# Interface mutations in a minibinder against a GST N-terminal domain-containing protein

The target is a GST N-terminal domain-containing protein.

Target sequence: MSVSSQTTSFSLYHHRSCPFCAYTRSAMKPIDIEVEERDIVRNPAYRSELINGGGRAQVPCLRIESKGKVRWLYESQDIVRYLQRHAAQSADHNQTA

Starting binder sequence: SNNPAFDFEEFFESFFEESEEEQSIIFERFIEYFLKRLENGQKISDILIRFFFDFVREIKEKNPKLFERNAEKIFKIKELLLRQKKQ

All structures and effects on binding described here are computational predictions, not laboratory measurements.

## Variant 1

The starting binder receives arginine in place of Phe11, histidine in place of Tyr33, valine in place of Ile47 and tyrosine in place of Leu48. Predicted affinity is far lower, so the starting design remains the parent. The original side chains cover target residues including Pro19, Phe20 and Tyr23. The variant cannot be placed reliably on the target, and no single mutation can be blamed.

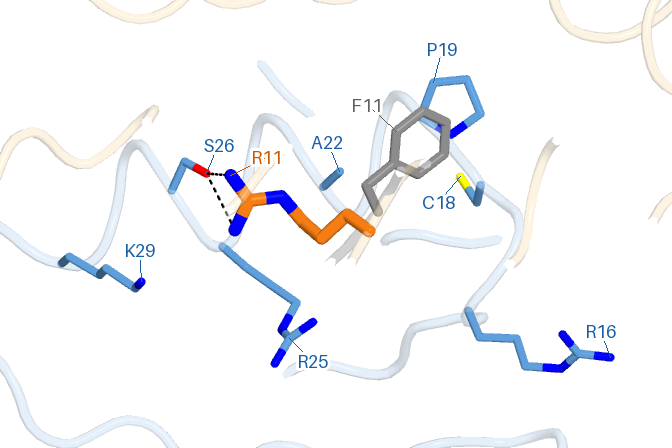
Arginine (orange) in place of binder Phe11 (gray), with target residues (blue) including Pro19, Ala22 and Arg25. Dashes in these pictures mark polar contacts in a single prediction; the text counts only contacts that most of the models share.

## Variant 2

With leucine in place of Ile47, the binder is predicted to bind more tightly and becomes the new parent. Both isomers rest against target Tyr23 and Ala27. The unchanged contacts leave the gain unexplained, although leucine's shape may suit this helical position better.

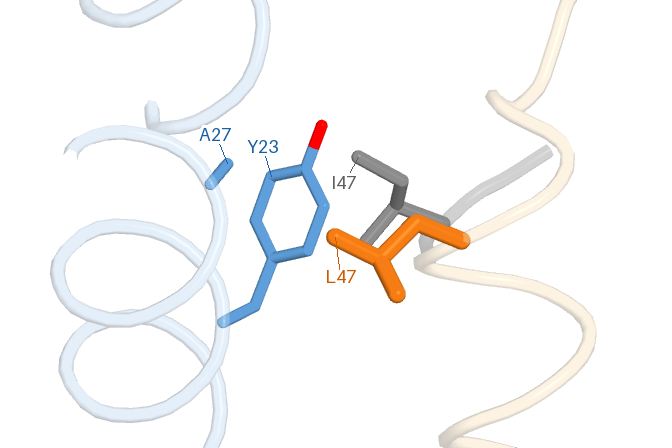
Leucine in place of binder Ile47, with target Tyr23 and Ala27.

## Variant 3

Aspartate in place of Phe8 is predicted to weaken binding greatly and is dropped. The phenylalanine, in the binder's first helix, lies against target Ala22 and Ser26, whereas aspartate makes no lasting contact. A short, charged side chain probably cannot cover this uncharged patch.

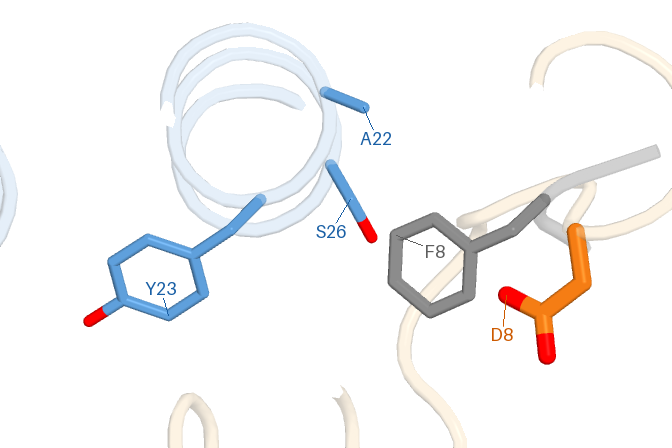
Aspartate in place of binder Phe8, with target Ala22, Tyr23 and Ser26.

## Variant 4

The variant with histidine in place of Leu48, in the third helix, is expected to be a much weaker binder and is discarded. Leucine contacts target Tyr23 and Gln77; histidine keeps Tyr23 but exchanges Gln77 for Phe20. Binder Phe8 and Tyr33 also lose some packing. Burying a polar ring between aromatic residues may be costly.

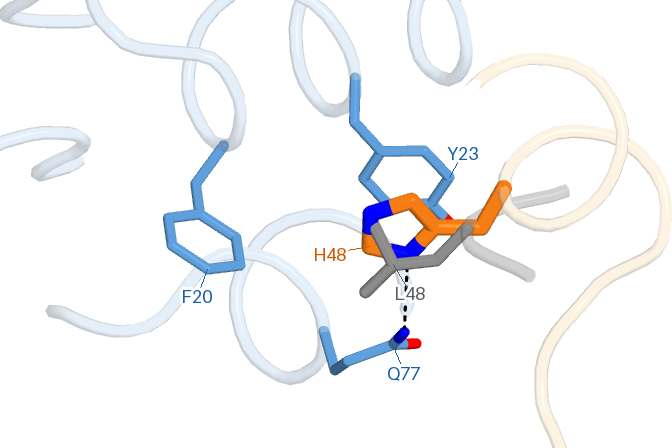
Histidine in place of binder Leu48, with target Phe20, Tyr23 and Gln77.

## Variant 5

This variant has leucine in place of both Phe8 and Ile44, arginine in place of Ser14 and phenylalanine in place of Glu18. It is far inferior by the score, and the parent stands. Binder Leu8 does not reach target Ser26, the hydrogen bonds to target Ser17 disappear, and binder Arg14 approaches target Arg16 and Arg42. Both lost contacts and charge repulsion could contribute.

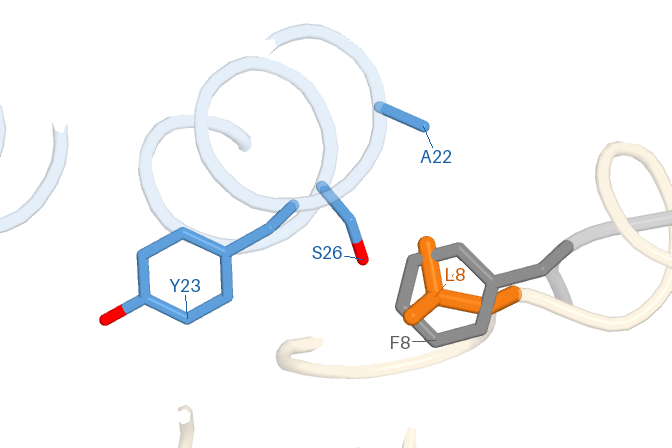
Leucine in place of binder Phe8, with target Ala22, Tyr23 and Ser26.

## Variant 6

Lysine in place of Arg37, in the binder's second helix, leaves predicted affinity about the same and is not kept. Arginine only grazes target Glu75 and Gln77, while lysine forms a salt bridge with Glu75. The cost of stripping water from the charges may offset their attraction.

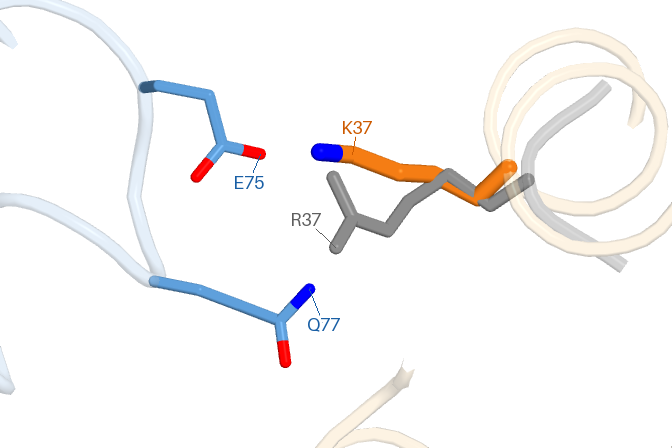
Lysine in place of binder Arg37, with target Glu75 and Gln77.

## Variant 7

The mutations are tyrosine in place of Phe8, histidine in place of Phe11, leucine in place of Phe15 and phenylalanine in place of Arg37. The variant is predicted to bind far more weakly and is dropped. Binder His11 gains a hydrogen bond to the backbone of target Arg16 but lacks the contact with Cys18, and binder Tyr33 loses its hydrogen bond to target Gln77. New contacts, such as binder Tyr8 against target Tyr23, apparently do not compensate.

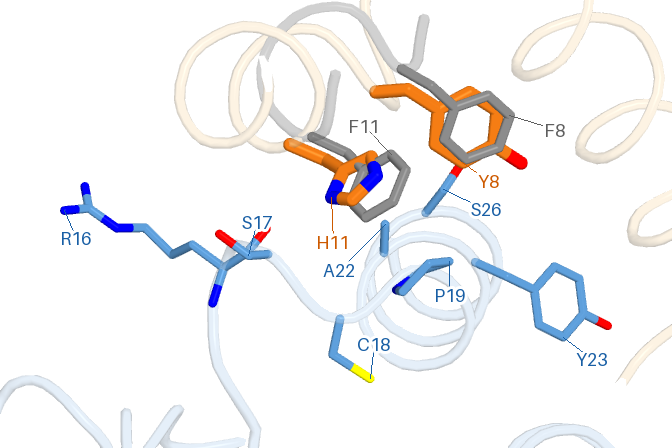
Histidine in place of binder Phe11 and tyrosine in place of Phe8, with target Arg16, Pro19, Ala22 and Tyr23.

## Variant 8

With leucine in place of Phe11, in the binder's first helix, predicted affinity is lower, so phenylalanine stays. Both side chains touch target Ser17, Cys18, Pro19 and Ala22, and binder Glu10 even gains a salt bridge with target Arg25. The contacts do not explain the loss; the broad ring may simply cover this surface better.

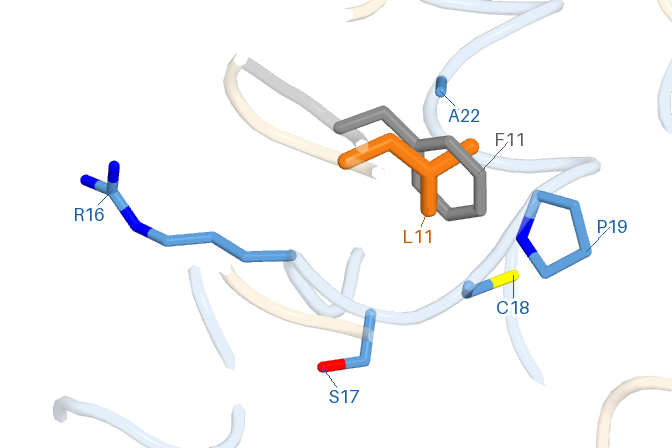
Leucine in place of binder Phe11, with target Ser17, Cys18, Pro19 and Ala22.

## Variant 9

Here the binder has glutamine in place of Tyr33, glutamate in place of Ser45, alanine in place of Leu47 and asparagine in place of Leu48. The combination is predicted to weaken binding sharply and is rejected. Position 33 loses its hydrogen bonds to target Glu75 and Gln77, and binder Ala47 scarcely reaches target Tyr23. These losses probably outweigh a new salt bridge between binder Glu45 and target Arg81.

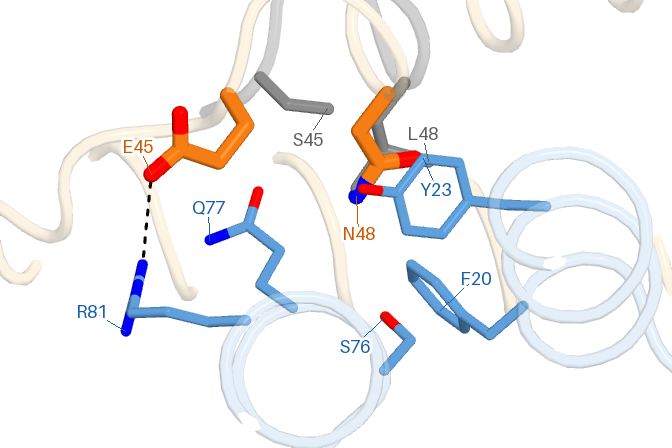
Glutamate in place of binder Ser45 and asparagine in place of Leu48, with target Tyr23, Gln77 and Arg81.

## Variant 10

Leucine in place of Phe8 accompanies asparagine in place of Phe11, valine in place of Phe30 and isoleucine in place of Leu48. The result is far inferior by the score and is discarded. The parent's three rings cover target Pro19, Phe20, Ala22 and their neighbours. No dependable binding arrangement emerges for the variant, plausibly because so much nonpolar surface is removed.

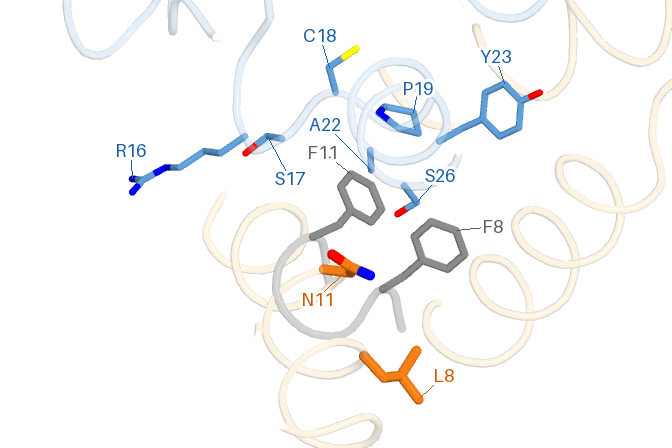
Asparagine in place of binder Phe11 and leucine in place of Phe8, overlaid on the parent's pose, with target Pro19, Ala22 and Ser26.

## Variant 11

Glycine in place of Glu17 makes little difference to predicted affinity and is not adopted. The glutamate, in the binder's first helix, only brushes target Arg16, so little seems lost when glycine leaves that contact. Binder Glu10 meanwhile forms a salt bridge with the same arginine.

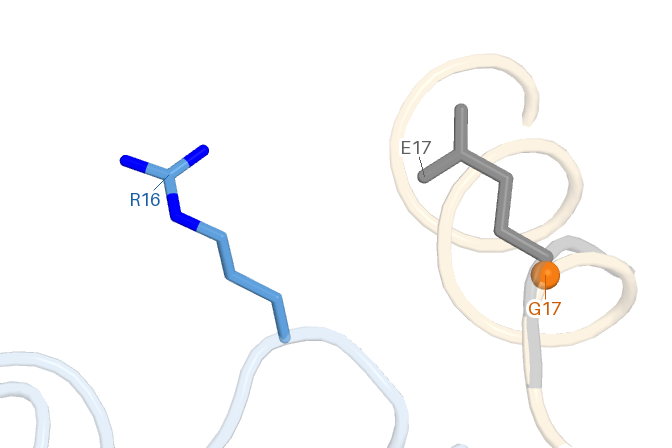
Glycine in place of binder Glu17, with target Arg16.

## Variant 12

With aspartate in place of Lys43, the binder is predicted to bind about as tightly as the parent, which is retained. This loop position goes from marginal contact with target Gln77 to a backbone hydrogen bond, with no evident benefit.

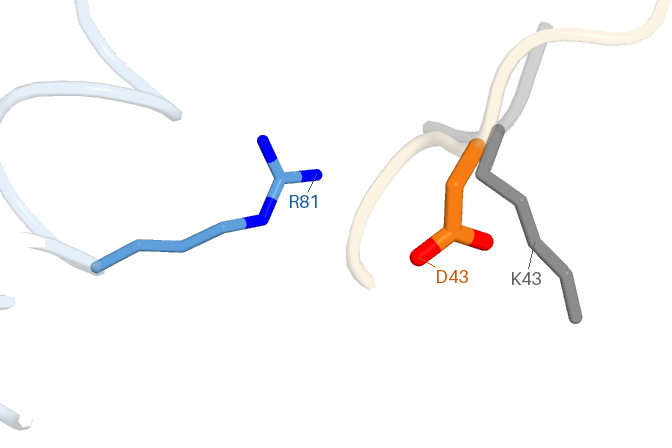
Aspartate in place of binder Lys43, with target Arg81.

## Variant 13

This variant combines lysine in place of Tyr33, glutamate in place of Arg37, glutamine in place of Ser45 and phenylalanine in place of Leu47. It is expected to be a weaker binder and is dropped. Binder Lys33 still touches target Phe20 and forms a salt bridge with Glu75, but lacks tyrosine's hydrogen bond to Gln77. Binder Glu37 brings a like charge near target Glu75, which may undercut the new pairing.

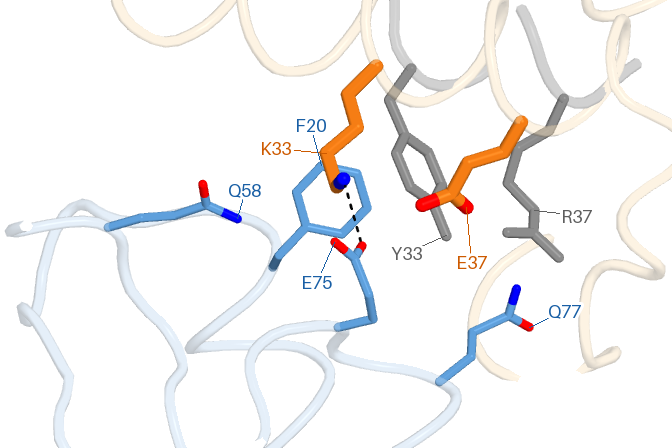
Lysine in place of binder Tyr33 and glutamate in place of Arg37, with target Phe20, Glu75 and Gln77.

## Variant 14

The binder receives tryptophan in place of Phe8, leucine in place of Glu17, threonine in place of Ile26 and glutamate in place of Phe30. Predicted affinity is much lower, and the parent stands. Binder Trp8 shifts from target Ala22 and Ser26 to Pro19, which binder Thr26 now hardly reaches. Binder Glu30 sets a charge against nonpolar target Pro19 and Phe20, a likely but unisolated penalty.

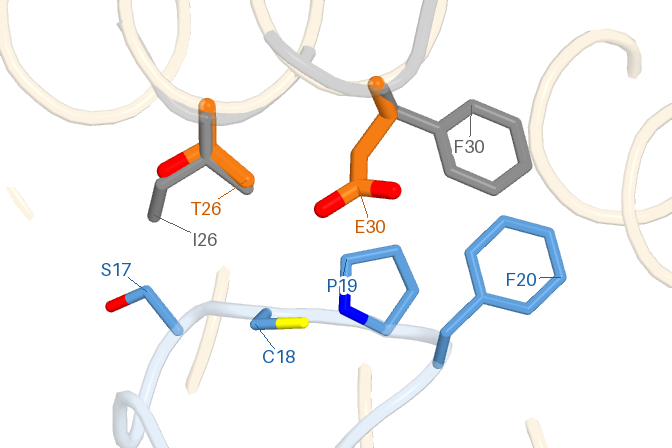
Glutamate in place of binder Phe30 and threonine in place of Ile26, with the parent overlaid on the new pose beside target Pro19 and Phe20.

## Variant 15

Tyrosine in place of Asp7, in the binder's first helix, is predicted to strengthen binding and is carried forward. Aspartate has no stable partner, whereas tyrosine lies against target Arg25, Ser26 and Lys29. Its ring probably extends the interface along the long basic side chains. Binder Glu10 also gains a salt bridge with target Arg25, while binder Phe8 leaves target Ala22.

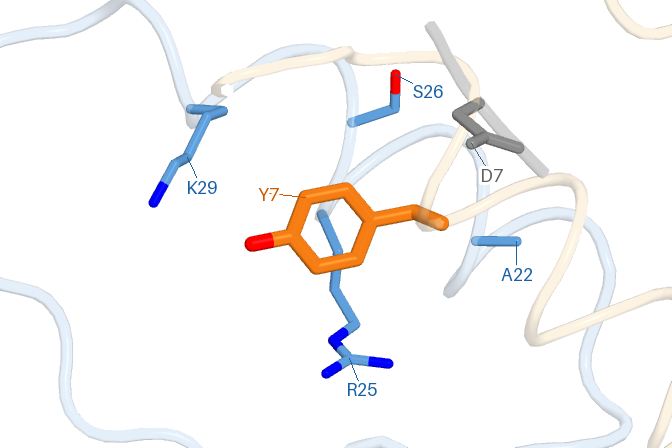
Tyrosine in place of binder Asp7, with the parent overlaid on the new pose beside target Arg25, Ser26 and Lys29.

## Variant 16

Alanine in place of Phe15 is roughly neutral by the score and is not kept. Either side chain only skims target Ser17, which suggests that this binder position is peripheral despite its large original residue.

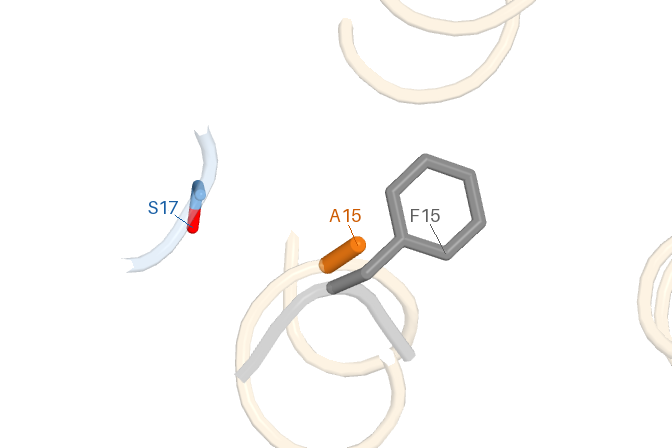
Alanine in place of binder Phe15, with target Ser17.

## Variant 17

The mutations are glutamate in place of Ser14, methionine in place of Phe30, aspartate in place of Ser45 and leucine in place of Phe51. The variant is predicted to bind more tightly and becomes the parent. Binder Asp45 and Leu51 keep the earlier contacts and add packing against target Tyr23, while binder Met30 still covers target Pro19 and Phe20. Binder Glu14 trades a hydrogen bond to target Ser17 for packing, and its charge may suit the adjacent target Arg16. No mutation can be credited alone.

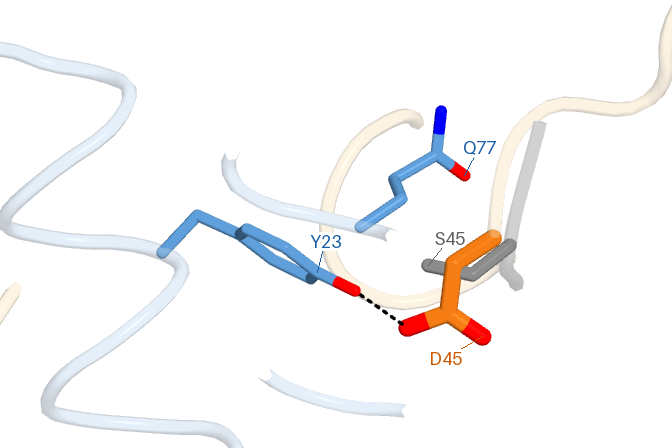
Aspartate in place of binder Ser45, with target Tyr23 and Gln77.

## Variant 18

With phenylalanine in place of Leu48, predicted affinity is essentially unchanged, and the binder keeps leucine. Both residues contact target Phe20, Tyr23 and Gln77. Given the histidine result on an earlier parent, this site seems to tolerate a ring better than it tolerates polarity.

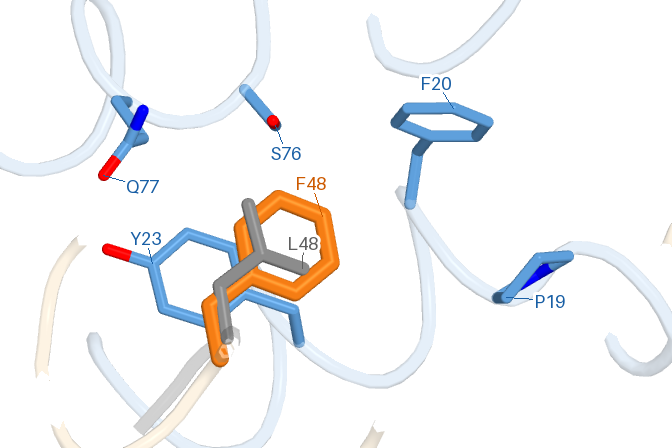
Phenylalanine in place of binder Leu48, with target Phe20, Tyr23 and Gln77.

## Variant 19

Valine in place of Ile26, in the binder's second helix, is on a par with the parent by the score and is not adopted. Both residues rest on target Pro19, so isoleucine's extra carbon appears dispensable.

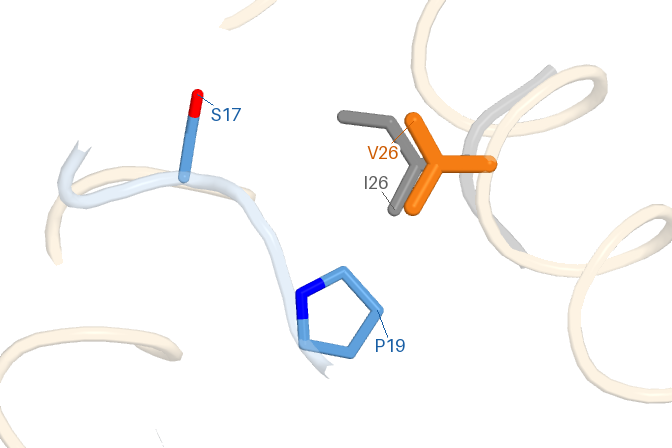
Valine in place of binder Ile26, with target Ser17 and Pro19.

## Final design and target preferences

Variant 17 is the best design, with predicted affinity far higher than at the start and a confidently modelled interface. It carries the new residues Tyr7, Glu14, Met30, Asp45, Leu47 and Leu51.

Final binder sequence: SNNPAFYFEEFFEEFFEESEEEQSIIFERMIEYFLKRLENGQKIDDLLIRLFFDFVREIKEKNPKLFERNAEKIFKIKELLLRQKKQ

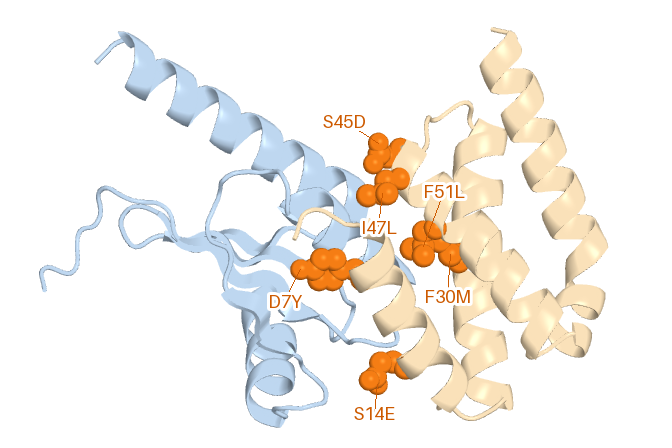
The final complex, with the target pale blue, the binder pale orange and side chains that differ from the start as orange spheres.

The predictions favor nonpolar cover over target Pro19, Phe20 and Tyr23. On the binder, this means phenylalanine at 11, isoleucine or valine at 26, leucine at 47, leucine or phenylalanine at 48, and hydrophobic residues at 30, 51 and 55. Around this core, they favor binder Tyr7 against target Arg25 and Lys29, and hydrogen bonds from binder Tyr33 to target Glu75 and Gln77 and from position 45 to target Tyr23. The best design also sets binder glutamates 10, 14 and 18 near target Arg16, Ser17 and Arg25.

The predictions disfavor aspartate at binder position 8, leucine at 11 and histidine at 48. Combined mutations suggest, less certainly, avoiding small or polar residues in the core, positive charge near target Arg16 and negative charge near target Glu75.